# Nanobody interface review: a bacterial ribosome-associated protein

Target, a bacterial ribosome-associated protein or one domain of it: MIEFELSSEYIELIKLLKRLQLVESGGQAKLVVDEGYVLLNGEVEYRKRAKIRPGDIIEFDGQKILVK

Starting nanobody: QVQLVESGGGLVQPGGSLRLSCAASGSIFSLVAMGWYRQAPGKQRELVAHITSYGSTDYADSVKGRFTISRDNAKNTVYLQMNSLKPEDTAVYYCNEVILTWDDDTPIATPTPRSWGQGTQVTVSS

The site spans a helical face (Gln28, Leu31, Val32, Glu35), a loop region carrying Tyr37 and Leu39, and strands around Glu59 and Lys64, joined by the Asp61–Gly62 turn. The binder's CDR1 lies against the helix and Tyr37, CDR2 meets the turn, and CDR3 reaches from Glu35 to the strands. Both chains have a Leu31 and a Val32. Changes always refer to the binder, and numbering is sequential rather than by antibody convention.

All structures and binding outcomes here are computed, not measured.

## CDR1 and CDR2 along the helix and turn

The Ala33Pro+Thr110Ile variant is predicted to bind better than the starting design. In CDR1, Ala33's backbone hydrogen bond to target Asp61 gives way to packing by the proline ring, while CDR3 position 110 has no lasting contact either way. Binder Thr101 gains a hydrogen bond to target Glu59, and binder Trp102 reaches target Gln63. Proline may steady the loop, though neither change is tested alone. This becomes the current lead.

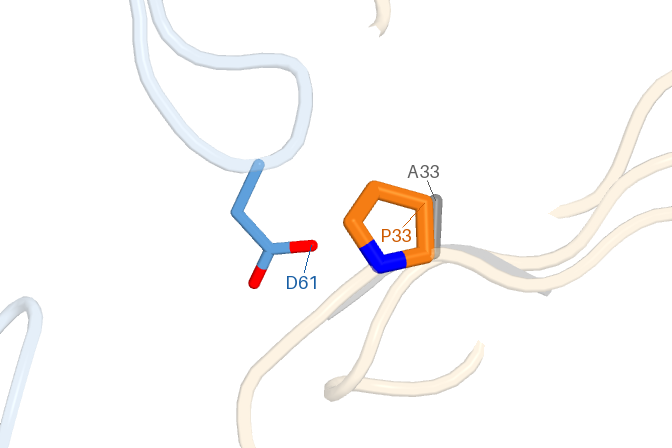
Ala33Pro beside target Asp61, with the old side chain gray, the new one orange and target residues blue. In every panel, a dashed line is a polar contact in that particular model; some don't hold up in repeat predictions, and the text doesn't count them.

Against that lead, Leu31Arg+Val32Ala+Tyr54Gly is predicted to be far worse, and no reliable bound structure emerges. In the lead, binder Leu31 rests on target Gln28 and Val32, binder Val32 touches target Tyr37, and CDR2's Tyr54 packs and hydrogen-bonds with target Asp61 and Gln63. Adding charge at a largely nonpolar contact while trimming the other side chains plausibly weakens both ends of the site.

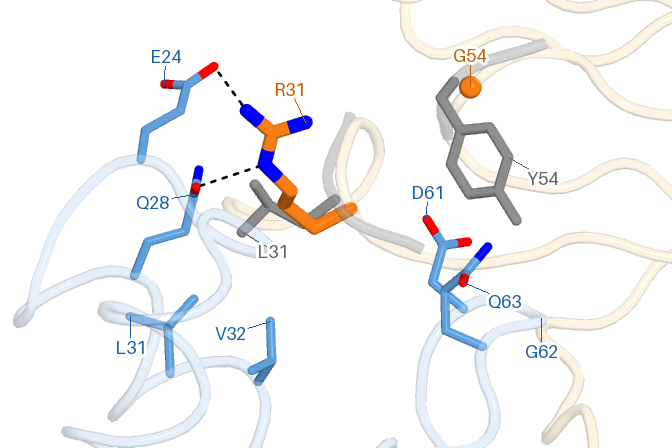
Leu31Arg and Tyr54Gly with target Gln28, Leu31, Val32, Asp61 and Gln63.

There is reason to expect that Leu31Ile+Ser53Gly makes binding much weaker. Its placement on the target is uncertain. Isoleucine branches closer to the backbone and may fit the helix differently, while glycine removes the hydroxyl with which CDR2's Ser53 hydrogen-bonds to target Asp61. Either could be responsible.

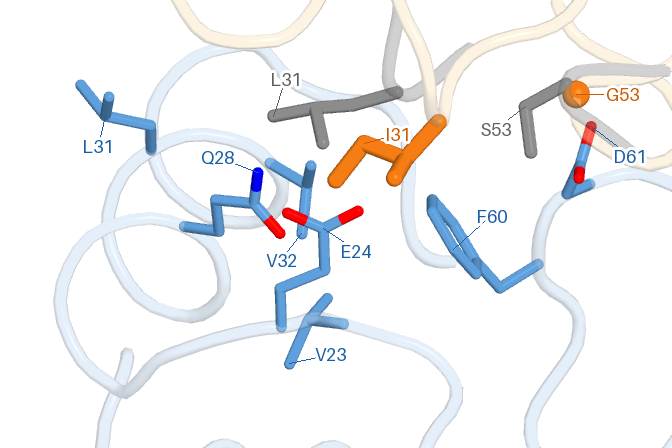
Leu31Ile and Ser53Gly with target Gln28, Leu31, Val32, Phe60 and Asp61.

Carrying Val32Leu+Tyr54Phe+Leu100Phe, the binder is severely impaired in predicted binding and has no dependable pose. The changes enlarge the side chains touching target Tyr37 (position 32) and Gly62 (position 100, in CDR3), and remove Tyr54's hydroxyl near the target's turn. Crowding and lost hydrogen bonding are both possible causes.

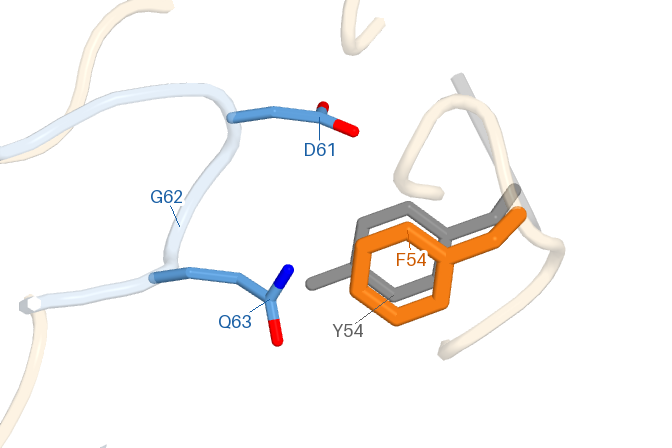
Tyr54Phe beside target Asp61, Gly62 and Gln63.

The Ile28Val+Val32Ala+Pro33His variant is also predicted to bind far worse, with its docking unresolved. Binder Ile28 normally nestles against target Leu31, Glu35 and Tyr37. Shortening both it and binder Val32 probably thins the cover over that tyrosine, while histidine replaces the compact ring against target Asp61.

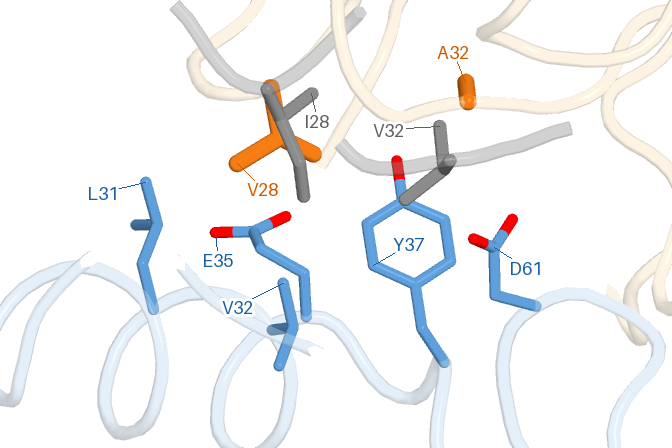
Ile28Val and Val32Ala with target Leu31, Val32, Glu35, Tyr37 and Asp61.

For Ile28Arg alone, the prediction is weaker binding than the current lead. Arginine touches the same target residues as isoleucine and adds a salt bridge to Glu35 and a hydrogen bond to Tyr37, so the contacts do not explain the loss. Perhaps these bonds fail to repay the cost of immobilizing a long side chain and stripping water from its charge.

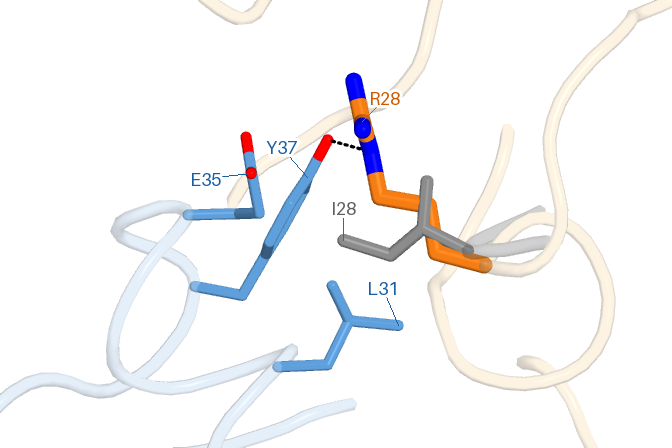
Ile28Arg with target Leu31, Glu35 and Tyr37.

## Contacts from Glu35 across to Glu59 and Asp61

Arg114Tyr is expected to make binding neither stronger nor weaker. This CDR3 position gives up its salt bridge to target Glu35, and the tyrosine finds no steady partner. Binder Ile99 gains packing on target Tyr37, while binder Trp102 loses target Gln63 and Lys64. The salt bridge appears dispensable, but the change is not carried forward.

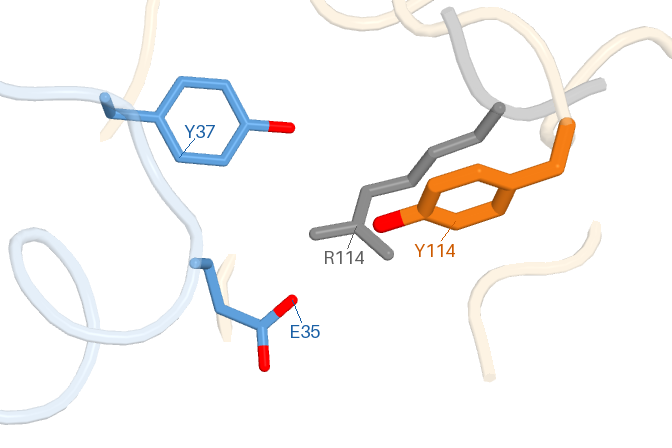
Arg114Tyr near target Glu35 and Tyr37.

With Leu31Tyr, the binder is impaired in predicted binding and cannot be placed with confidence. Leucine's contact with target Gln28 and Val32 seems to suit a moderate aliphatic side chain better than a long aromatic one. That reading fits the earlier arginine and isoleucine variants, although only tyrosine is tested alone.

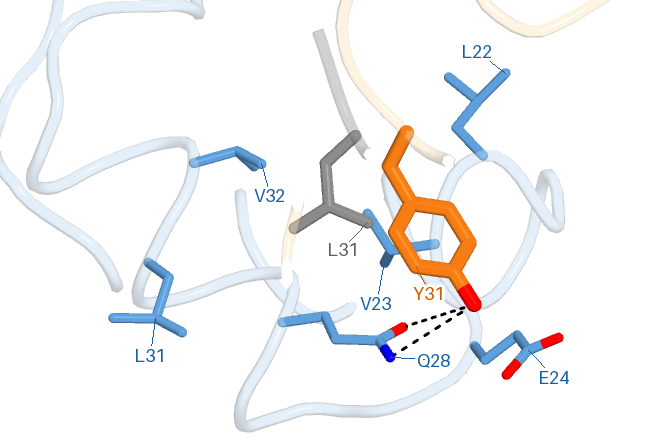
Leu31Tyr with target Leu22, Val23, Glu24, Gln28, Leu31 and Val32.

The Pro33Arg+Thr101Tyr+Arg114Phe variant is predicted to bind far worse and yields no convincing complex. It replaces the proline against target Asp61, the threonine bonded to target Glu59 and the arginine paired with target Glu35. Since position 114 tolerates tyrosine, the added bulk at 33 or 101 is the likelier problem.

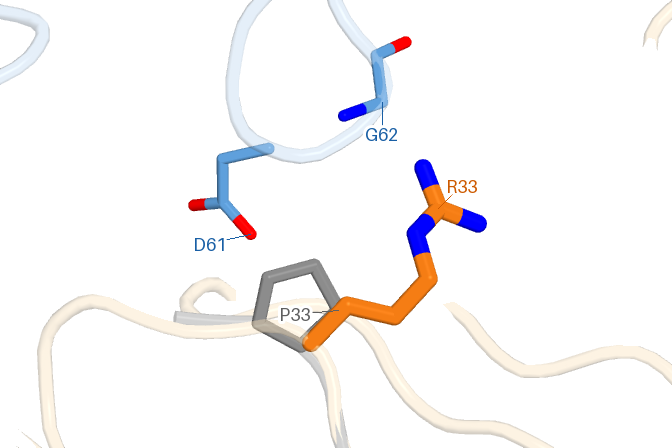
Pro33Arg near target Asp61 and Gly62, with the variant laid onto the earlier design's pose.

Thr101Ser by itself is predicted to bind worse than the current lead. Serine keeps a hydroxyl but loses the hydrogen bond to target Glu59, only grazing that residue and Leu39. Neighboring Trp102 also loses target Gly62 and Gln63. In this lead, threonine's methyl group may help orient the hydroxyl and the adjoining loop.

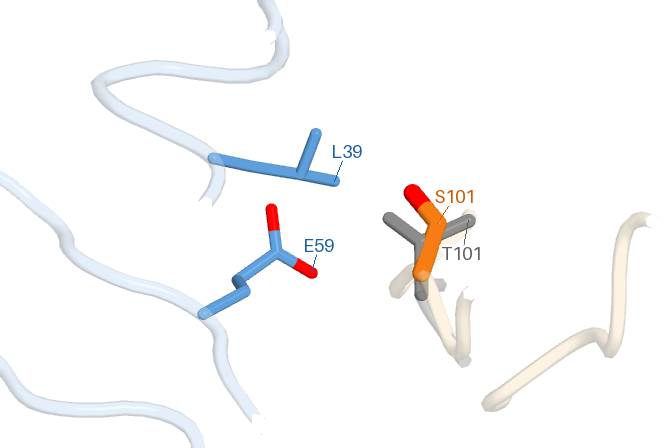
Thr101Ser beside target Leu39 and Glu59.

There is reason to expect that Thr52Arg weakens binding greatly. No trustworthy pose remains. Thr52, in CDR2, packs against target Asp61, which binder Pro33, Ser53 and Tyr54 also surround. Despite its complementary charge, arginine probably lacks room there.

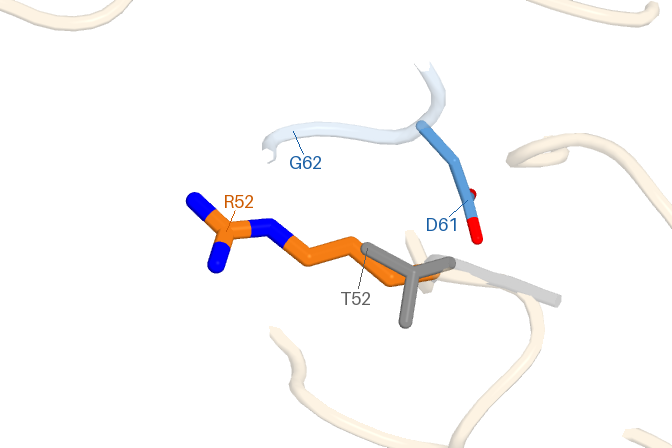
Thr52Arg beside target Asp61 and Gly62.

Carrying Tyr54Arg+Thr101Ser+Ala109Pro, the binder is far weaker in prediction, and its position is unclear. Arginine removes the ring lying against target Asp61 and Gln63, and serine repeats a change that is unfavorable alone in this lead. Ala109, in CDR3, has no regular target contact, and this combination cannot reveal proline's own effect.

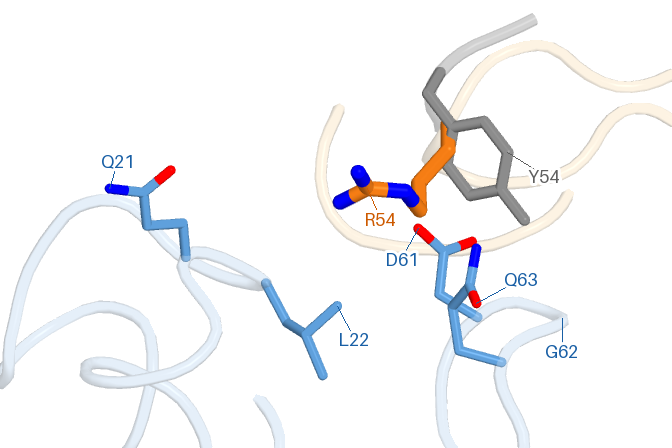
Tyr54Arg near target Asp61, Gly62 and Gln63, with the variant laid onto the earlier design's pose.

## The CDR3 loop and its surroundings

The Ala109Pro variant is predicted to bind better and becomes the current lead. Neither alanine nor proline stays in contact with the target. Binder Arg114 now packs on target Tyr37 and gives up its Glu35 salt bridge, binder Thr112 leaves Tyr37, and binder Thr101 loses its hydrogen bond to target Glu59. These shifts do not account for the gain. Proline may restrict CDR3 to a useful shape, a benefit presumably outweighed by the other changes in the preceding variant.

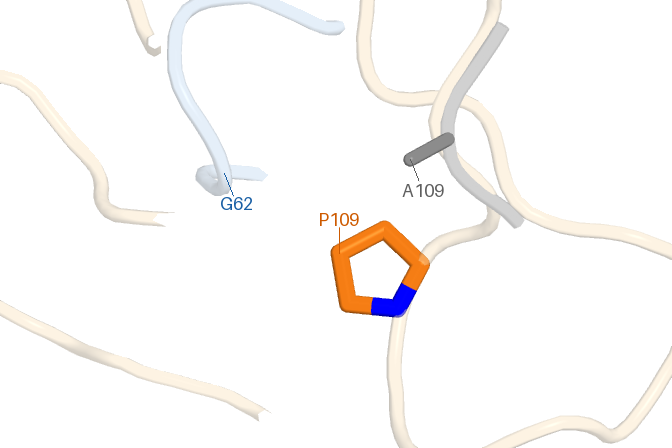
Ala109Pro and target Gly62, with the old binder laid onto the new pose.

Compared with this lead, Thr106Gly is predicted to be far worse, although this CDR3 position has no steady target contact before or after. Binder Thr101 regains its bond to target Glu59, and binder Ile110 meets target Leu39. However, binder Leu100 leaves target Gly62, Trp102 leaves target Gln63, and Arg114 loses a hydrogen bond to the target's Glu35 backbone. Glycine's flexibility may unsettle the whole loop.

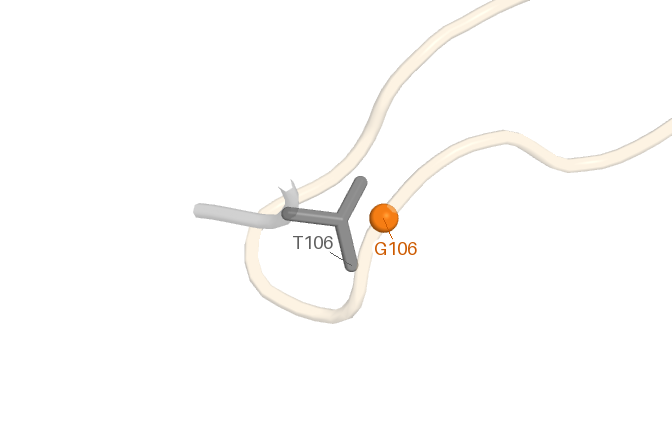
Thr106Gly, with no target residue close enough to draw.

Ile28Leu+Tyr54Arg+Thr101Ser is expected to make binding much weaker, and its bound arrangement is uncertain. Leucine reshapes the contact with target Leu31, Glu35 and Tyr37, while serine replaces a threonine that now only brushes target Leu39 and Glu59. Arginine again removes the ring at the target's turn. Every variant replacing Tyr54 fares badly, which suggests it matters, but each includes other changes.

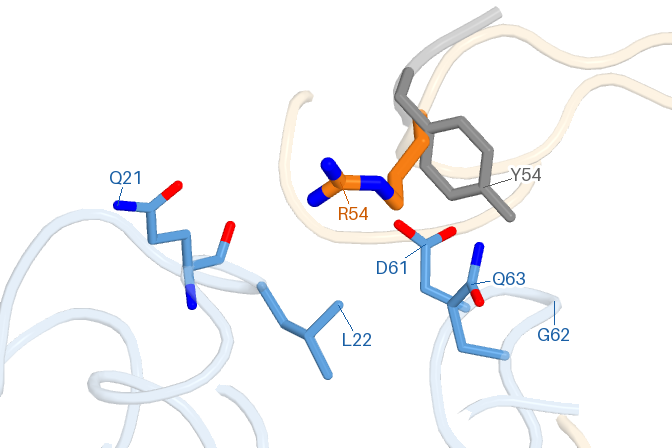
Tyr54Arg near target Asp61, Gly62 and Gln63, shown with the variant laid onto the earlier design's pose.

Carrying Ile99Leu+Thr101Ser+Ile108Thr, the binder is improved in predicted binding and takes over as the current lead. Ile99 only skims target Gly36, Tyr37 and Leu39, whereas leucine packs against the latter two. Position 101 stays marginal, and 108 makes no sustained contact. Binder Arg114 gains a hydrogen bond to the target's Gly36 backbone, while binder Leu100 leaves target Gly62. Leucine's fit to the hydrophobic patch is a plausible but unisolated cause. Serine may cost less here because the Glu59 hydrogen bond is already absent.

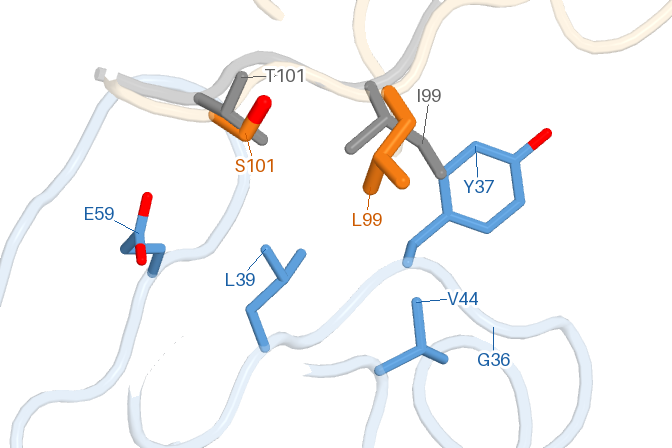
Ile99Leu and Thr101Ser with target Gly36, Tyr37, Leu39, Val44 and Glu59.

## The resulting interface

The best design overall carries Ala33Pro+Ile99Leu+Thr101Ser+Ile108Thr+Ala109Pro+Thr110Ile. It is predicted to bind far better than the starting nanobody, with moderate confidence in the modelled interface.

Final sequence: QVQLVESGGGLVQPGGSLRLSCAASGSIFSLVPMGWYRQAPGKQRELVAHITSYGSTDYADSVKGRFTISRDNAKNTVYLQMNSLKPEDTAVYYCNEVLLSWDDDTPTPIPTPRSWGQGTQVTVSS

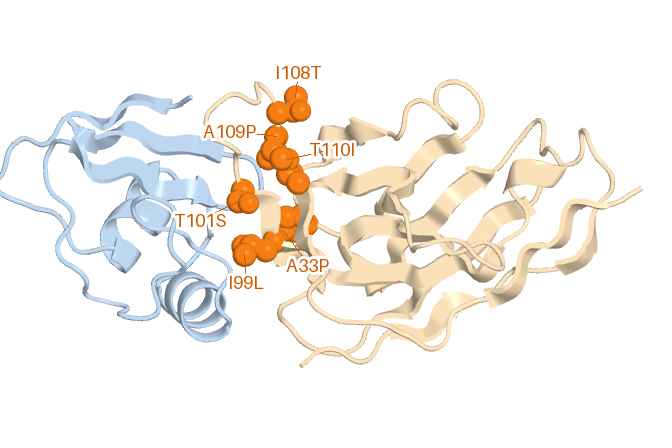
The final complex, with the target pale blue, the binder pale orange and side chains that differ from the start as orange spheres.

On the target's helix and Tyr37–Leu39 patch, the predictions favor moderate aliphatic side chains: binder Ile28, Leu31, Val32 and Leu99. Binder Glu97 adds a hydrogen bond to Tyr37. Arg114 packs on that ring and bonds to the target's Glu35 and Gly36 backbone, though it appears replaceable.

Around target Asp61, they favor compact residues and hydroxyl groups: binder Pro33, Thr52 and Ser53, with Tyr54 extending to target Gln63. In CDR3, Trp102, never varied, covers target Glu59, Gly62, Gln63 and Lys64. Away from the contacts, proline at 109 and threonine at 106 are favored, probably for loop shape, while the choice at 101 seems to depend on the surrounding loop.

The predictions argue against tyrosine at binder position 31, glycine at 106, and arginine at 28 or 52 despite the nearby acidic residues. This target appears to reward close fit and a well-ordered CDR3 more than added charge pairs.